Mutating a nanobody against holo-[acyl-carrier-protein] synthase

The target is bacterial holo-[acyl-carrier-protein] synthase: MLDIEIKGTGIDIIEVSRVNRLIDKYGDDFISKVFTENEWRYCSSKSNPSIHLSLRIAAKEAVAKALGWQKHSIPWKDIEYNVDDEVPKVILNGRLKALAVERGIHKIIVSGTHSKEYAVCNAIAVSK

The starting binder is a nanobody: EVQLVESGGGLVQPGGSLRLSCAASGFIVGAWSMSWVRQAPGKGLEWVSYIQYLGDKTNYADSVKGRFTISRDNSKNTLYLQMNSLRAEDTASYYCARRNPFTGQYDVWGQGTLVTVSS

Computed backbone of the complex, before any changes:
Amino acid sequence: MLDIEIKGTGIDIIEVSRVNRLIDKYGDDFISKVFTENEWRYCSSKSNPSIHLSLRIAAKEAVAKALGWQKHSIPWKDIEYNVDDEVPKVILNGRLKALAVERGIHKIIVSGTHSKEYAVCNAIAVSK
Amino acid sequence: EVQLVESGGGLVQPGGSLRLSCAASGFIVGAWSMSWVRQAPGKGLEWVSYIQYLGDKTNYADSVKGRFTISRDNSKNTLYLQMNSLRAEDTASYYCARRNPFTGQYDVWGQGTLVTVSS
Repeated sequence: MLDIEIKGTGIDIIEVSRVNRLIDKYGDDFISKVFTENEWRYCSSKSNPSIHLSLRIAAKEAVAKALGWQKHSIPWKDIEYNVDDEVPKVILNGRLKALAVERGIHKIIVSGTHSKEYAVCNAIAVSK
Repeated sequence: EVQLVESGGGLVQPGGSLRLSCAASGFIVGAWSMSWVRQAPGKGLEWVSYIQYLGDKTNYADSVKGRFTISRDNSKNTLYLQMNSLRAEDTASYYCARRNPFTGQYDVWGQGTLVTVSS
């Protein structure tokens, strides 16, 4: 029997046009700093990559909030939004993985959606 | 199979124009940053022009600014280089290449198309 406790929640909404402006201004530097290669190869295979990239940013923001990350900058590549499974899931690495372990967080449940203009994702951090 | 195929090269007089095409297959050309790179006979590679994915930002080598225009047509999955006011020093094999943003290197290259600018 799983003894499940909600340890935190987060939600974030991202304007796709803002992501487009960051890509336009910073190009590959923005891409390689924020996304894992797996995330980018997936998003770049879609007809409108910016929508899918925006969803990953919303997910990373939501997850950081759910974990209680309080430092100024999110280690963006420590959070990977995986869509290869039937249910979207988050893979944590580095400092955010360590934080999750420290707080007894076993799993992060995410749900995201988008329109042409916005991407939104929520995250629920759960124990055990 | 990921592939790039250039075309449109040929012999042209100084002051003339050519448009090079680069047909992509196996990936969406609009989802990747792309460059034109040239190699004059007996010389090394020279970067010519760059177009960022999304198609919003372009950059050019100083030697071609104002004369060359990079563009793409996502409906045809094709990258273009419009070359105007051609000079003898533009004589080269022209290659299109796809950039990997994580390594900063070009991971897919075409075979090249020869442009000869001569009287």

The site is a mostly helical surface of the target, running roughly from Ile23 to Leu53. It includes hydrophobic Ile23, Ile31 and Trp40, acidic Asp24, Asp28 and Glu37, and a polar stretch from Ser44 to Lys46. Residues are numbered sequentially along each chain, not by an antibody scheme.

All structures and binding effects here come from computation, not measurement. Each mutant is built on the best design so far, called the working design, and compared with it. Mutations are always in the binder.

Mutant 1. Let's talk about Leu54→Arg with Pro101→Leu, a pair predicted to hurt binding. In CDR2, Leu54 rests against target Asn20 and Ile23; arginine keeps Ile23, hydrogen-bonds to Asn20 and forms a salt bridge with Asp24. In CDR3, Pro101 touches target Asp28, Ile31 and Trp40, whereas leucine reaches Asp28 and Ser32. The lost hydrophobic contact may outweigh the new polar bonds. Neither mutation is kept.

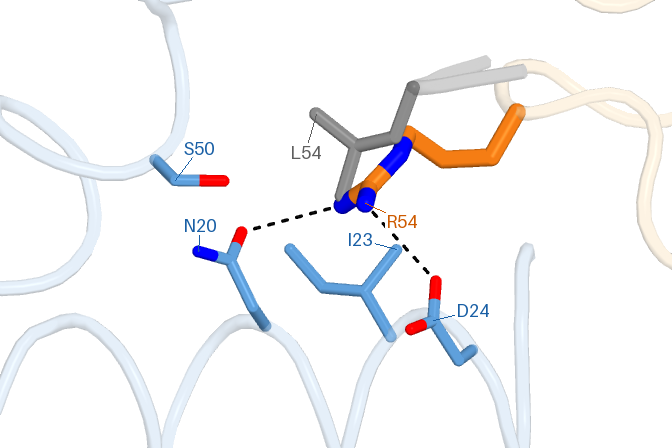
Leu54→Arg near target Asn20, Ile23 and Asp24, with the old side chain in gray, the new one in orange and target residues in blue. Throughout, dashed lines are the polar contacts of just the one model drawn; a bond that most other predictions lack is treated as absent in the text.

Mutant 2. Assessed for binding, the Leu54→Tyr and Arg98→Phe mutant is predicted to hold the target less strongly than the working design. Tyr54 trades packing against target Asn20 and Ile23 for hydrogen bonds to Ser50. In CDR3, Phe98 removes a positive charge near target Arg41 but finds no lasting contact of its own. Any relief of repulsion is apparently too little to rescue the pair, and both are dropped.

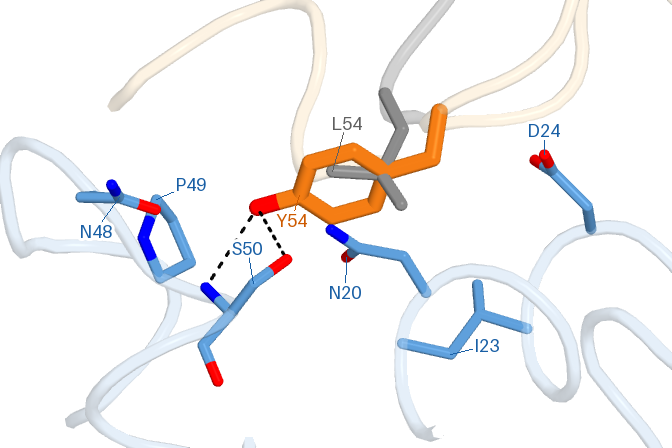
Leu54→Tyr with target Asn20, Ile23, Pro49 and Ser50.

Mutant 3. Ser33→Thr with Phe102→Asp versus the working design: far weaker, by prediction. Ser33 in CDR1 only grazes target Asp28, but Phe102 in CDR3 lies against target Ile31, Ser32, Phe35, Thr36, Glu37 and Trp40. The mutant cannot be placed reliably, so its contacts are unknown. Exchanging a well-packed ring for a negative charge beside target Glu37 is a plausible cause, though this pair does not isolate it.

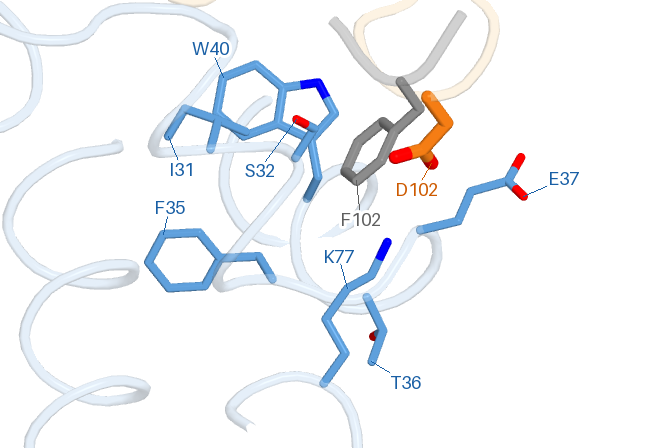
Phe102→Asp with target Ile31, Phe35, Glu37 and Trp40.

Mutant 4. In the event of Ala31→Thr and Tyr53→Trp, affinity is expected to decrease. In CDR1, Thr31 keeps alanine's contact with target Ser44, hydrogen-bonds to its backbone and reaches Pro49. In CDR2, Trp53 retains target Ile31 and Leu53 and bonds to Asp28, but loses Ile23. Binder Gln52 also loses its bond to the target's Asp24 backbone, and binder Pro101 leaves target Ile31, suggesting that added bulk displaces neighbors.

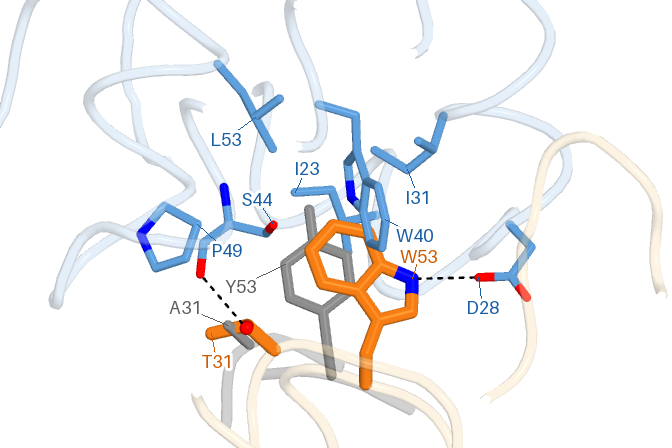
Tyr53→Trp and Ala31→Thr with target Ile23, Asp28, Ile31, Ser44 and Pro49.

Mutant 5. Consider Gln52→Phe with Phe102→Trp, which greatly hurts predicted binding. No dependable model of the complex emerges. In the working design, Gln52 of CDR2 hydrogen-bonds to the target backbone at Ile23 and Asp24, which a phenylalanine side chain cannot do. Tryptophan may also be too large for the space Phe102 fills. The starting sequence remains the working design.

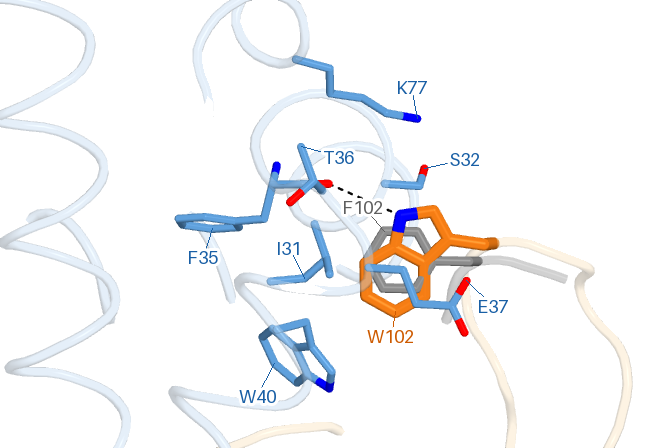
Phe102→Trp with target Ile31, Ser32, Phe35 and Trp40.

Mutant 6. When the Ile28→Asn and Gln52→Lys mutant is assessed, it is predicted to bind more strongly than the working design. Ile28 in CDR1 simply leans on target Lys46, while asparagine's amide hydrogen-bonds to the backbone of Ser44, Ser45 and Lys46. Lys52 keeps the backbone bond to target Asp24 but not to Ile23. Nearby, binder Tyr53 gains bonds to target Asp28 and binder Leu54 reaches target Trp40, although binder Pro101 loses touch with Asp28. Matching an amide to exposed backbone looks useful, but the credit cannot be divided. Both mutations are carried forward.

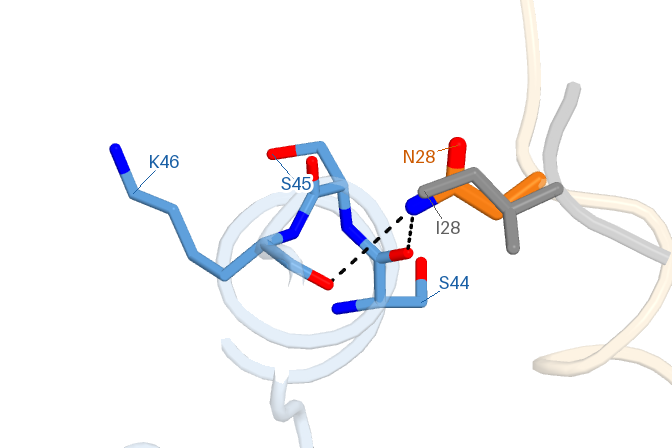
Ile28→Asn with target Ser44, Ser45 and Lys46.

Mutant 7. Ala31→Gln with Phe102→Trp versus the working design: much weaker in prediction. Ala31 sits against target Ser44, and Phe102 in the patch around target Ile31 and Trp40. Both replacements are larger, so crowding is possible, but there is no trustworthy bound structure in which to check. Neither is adopted.

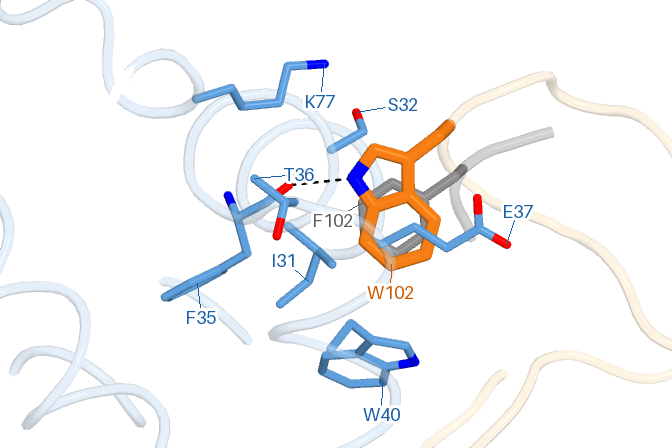
Phe102→Trp with target Ile31, Thr36, Glu37 and Trp40.

Mutant 8. With Asn28→Glu and Lys52→Leu, affinity is expected to fall sharply, and the binder's placement becomes uncertain. The old side chains both hydrogen-bond to target backbone, at Ser44 through Lys46 and at Asp24 respectively. Neither a charged glutamate nor a leucine side chain can donate a hydrogen bond, so the pair may remove both attachments at once. The working design is unchanged.

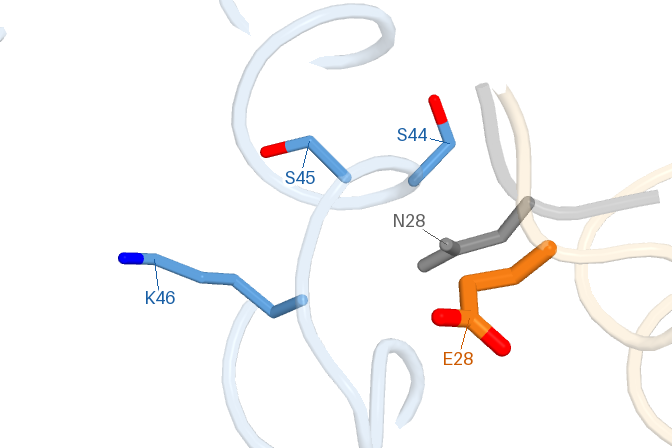
Asn28→Glu with target Ser44, Ser45 and Lys46.

Mutant 9. Let's talk about Tyr53→Met, which is predicted to help binding. Tyrosine here touches target Ile23, Gly27, Ile31 and Trp40 and hydrogen-bonds to Gly27 and Asp28. Methionine gives up those bonds and nestles against Gly27, Asp28, Ile31 and Trp40. Target Asp28 gains a hydrogen bond from binder Ser33 and contact with binder Pro101, while binder Asn100 loses a bond to target Glu37. A slimmer, flexible hydrophobic side chain probably lets its neighbors settle closer. Met53 joins the working design.

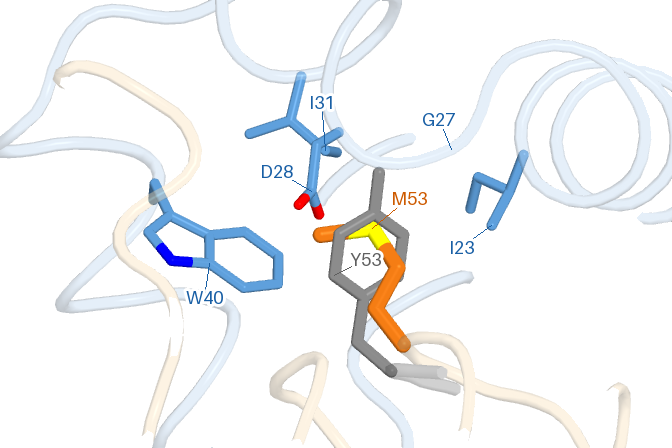
Tyr53→Met with target Ile23, Gly27, Asp28, Ile31 and Trp40.

Mutant 10. Assessed for binding, the Arg99→Lys mutant is predicted to hold the target about as strongly as the working design. Either side chain at this CDR3 position forms a salt bridge with target Asp28, which suggests that the positive charge matters more than the shape of the group carrying it. With no clear gain, Arg99 stays.

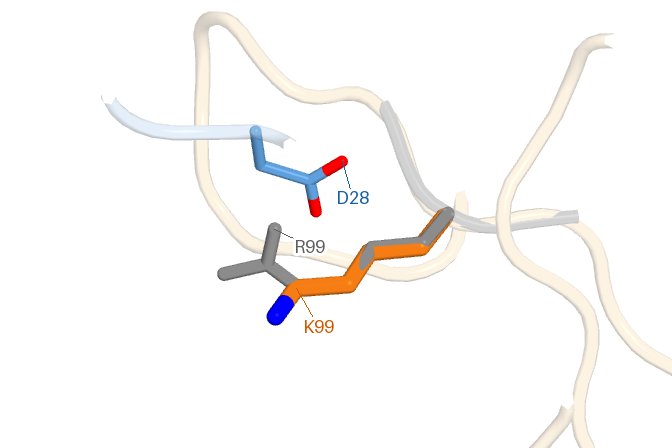
Arg99→Lys with target Asp28.

Mutant 11. Pro101→His with Phe102→Leu versus the working design: far weaker, as computed. The original CDR3 neighbors both press against target Ile31 and Trp40. Histidine removes proline's backbone constraint and adds polarity, while leucine offers less surface than phenylalanine. Either could spoil the fit, but the mutant settles into no credible binding position that would tell us which.

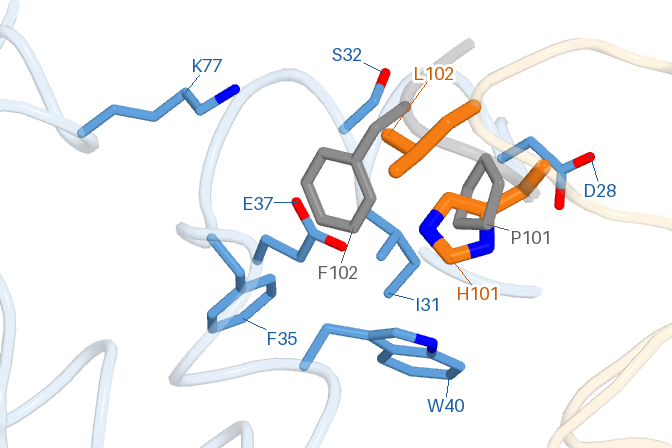
Phe102→Leu and Pro101→His with target Asp28, Ile31, Phe35 and Trp40.

Mutant 12. In the event of Pro101→Gln alone, affinity is expected to drop steeply. Proline fits against target Asp28, Ile31 and Trp40, whereas glutamine merely brushes Ile31, Ser32 and Trp40. Binder Asn100 regains its bond to target Glu37, but CDR1 loosens: Asn28 loses target Ser45, and Ala31 loses target Ser44. Proline's compact, rigid ring seems to supply packing and help seat the rest of the binder, and it is retained.

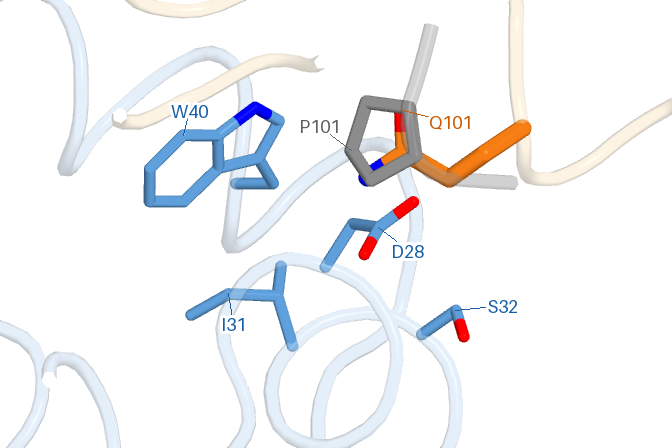
Pro101→Gln with target Asp28, Ile31, Ser32 and Trp40.

Mutant 13. Take Asn28→Thr with Phe102→Leu, which badly hurts predicted binding. The shorter Thr28 only skims target Ser44 and Ser45, without asparagine's backbone bonds. Leu102 still meets target Ile31, Ser32, Glu37 and Trp40 but no longer Phe35 or Thr36. Binder Ser33 and Met53 also lose their hold on target Asp28. Both replacements may lack the necessary reach, and neither is kept.

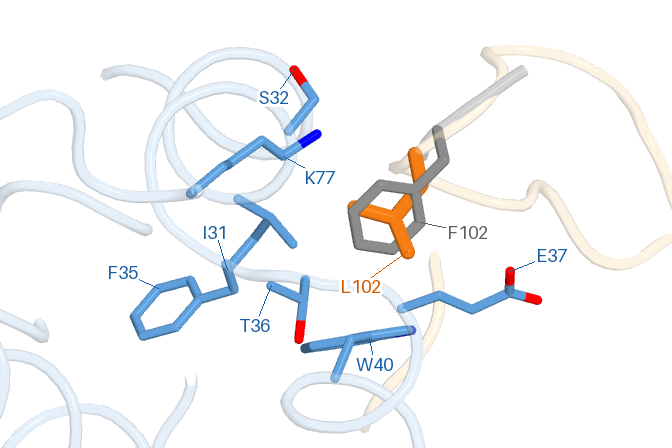
Phe102→Leu with target Ile31, Phe35, Thr36 and Trp40.

Mutant 14. For the Lys52→His and Pro101→Arg mutant, modelled binding is much weaker than for the working design. His52 touches target Asp28 instead of bonding to the Asp24 backbone. Arg101 forms salt bridges with target Asp28 and Asp29 but abandons Ile31 and Trp40. New hydrogen bonds appear elsewhere, while binder Asn28 loses those to target Ser44 and Ser45. Added charge pairing seems a poor substitute for the original fit.

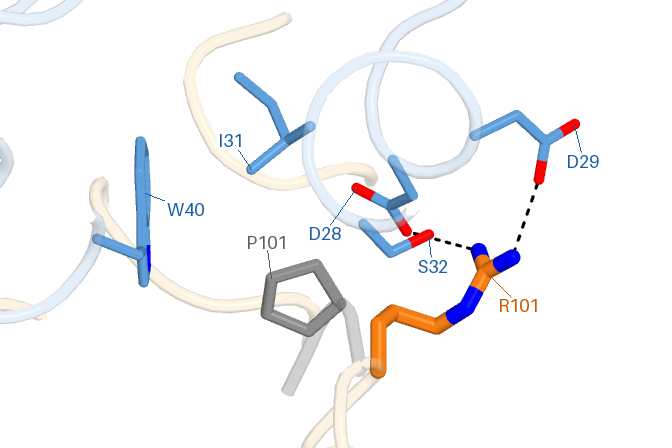
Pro101→Arg with target Asp28, Asp29, Ile31 and Trp40.

Mutant 15. Phe102→Asp alone versus the working design: far weaker, by prediction. The binder shifts to a different pose, with position 102 away from target Ile31 and Trp40. Aspartate instead touches target Tyr42 and Leu55, hydrogen-bonds with His52 and Tyr81, and pairs with Arg56. These contacts probably signal a displaced binder, and they suggest that the phenyl ring anchors the original arrangement. Phe102 stays.

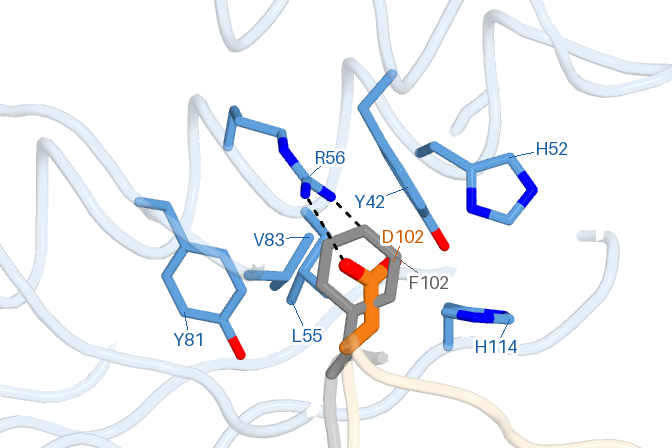
Phe102→Asp, with the old binder laid onto the new pose, near target Tyr42, His52, Leu55, Arg56 and Tyr81.

Mutant 16. Given Pro101→Arg and Asp107→Asn, affinity is expected to decrease greatly, and no convincing complex is found. Asp107 in CDR3 makes only marginal contact with target Arg41, whereas Pro101 sits against target Asp28, Ile31 and Trp40. Losing proline is the likelier cause, in view of the glutamine result, though removing the charge at 107 may contribute. Both mutations are discarded.

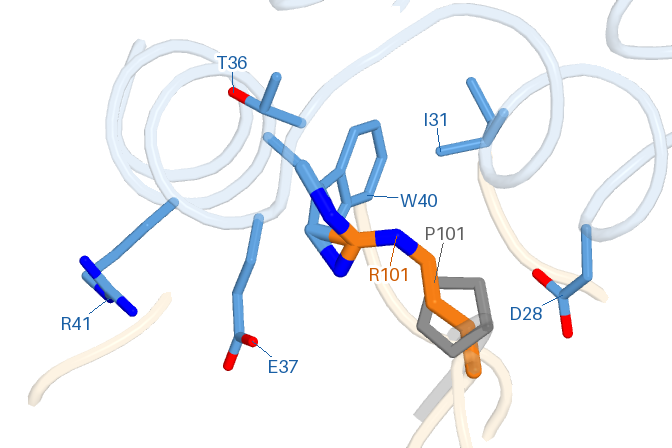
Pro101→Arg with target Asp28, Ile31, Trp40 and Arg41.

Mutant 17. Let's talk about Lys52→Gln with Met53→Leu, a pair predicted to help binding. Restored to glutamine, position 52 keeps the bond to the target's Asp24 backbone, regains that to Ile23 and touches Gly27. Binder Leu53 covers the same target residues as methionine: Gly27, Asp28, Ile31 and Trp40. Binder Asn28 loses packing against target Ser45 but keeps its hydrogen bonds. The gain may come from the amide's backbone bonding, leucine's lower flexibility or both. Both mutations are kept.

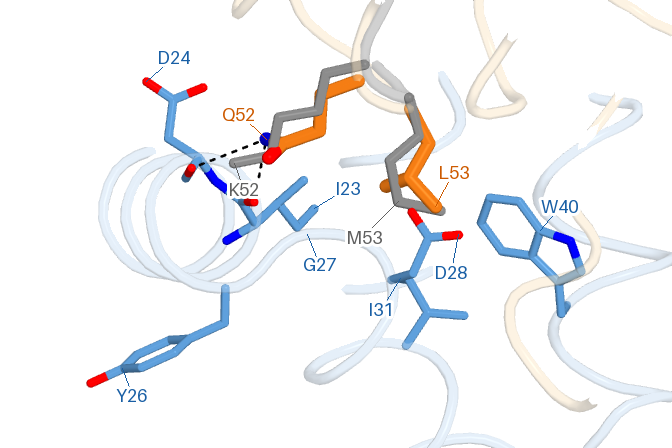
Met53→Leu and Lys52→Gln with target Ile23, Asp24, Gly27, Asp28, Ile31 and Trp40.

The best design overall is mutant 17: EVQLVESGGGLVQPGGSLRLSCAASGFNVGAWSMSWVRQAPGKGLEWVSYIQLLGDKTNYADSVKGRFTISRDNSKNTLYLQMNSLRAEDTASYYCARRNPFTGQYDVWGQGTLVTVSS

It differs from the start only by Ile28→Asn and Tyr53→Leu, yet it is predicted to bind far better, with a confidently modelled interface.

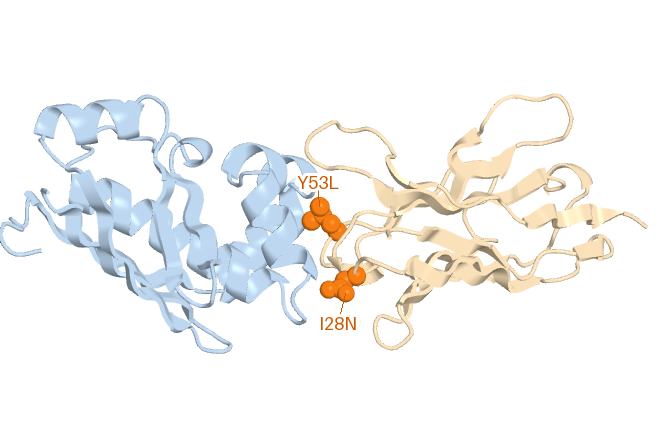
The whole final complex, with the target in pale blue, the binder in pale orange and the side chains that differ from the start as orange spheres.

The predictions favor a binder that covers target Ile31 and Trp40 with closely fitting hydrophobic side chains. Binder Pro101 and Phe102 appear central: every mutant that alters either fares worse, and a single mutation at each is enough for a large predicted loss. At binder position 53, methionine is favored over tyrosine, and leucine does well alongside Gln52. Binder Trp32 and Leu54 add further packing against target Trp40.

Around that core, the favored design uses amides to reach target backbone, with binder Asn28 bonding to Ser44 through Lys46 and binder Gln52 to Ile23 and Asp24, although neither position is tested alone. Target Asp28 takes a hydrogen bond from binder Ser33 and a salt bridge from position 99, where arginine and lysine serve about equally. The predictions argue against bulky rings at binder position 53, against larger, smaller or charged replacements for Phe102, and against giving up the packing of Pro101 or Leu54 for extra polar contacts.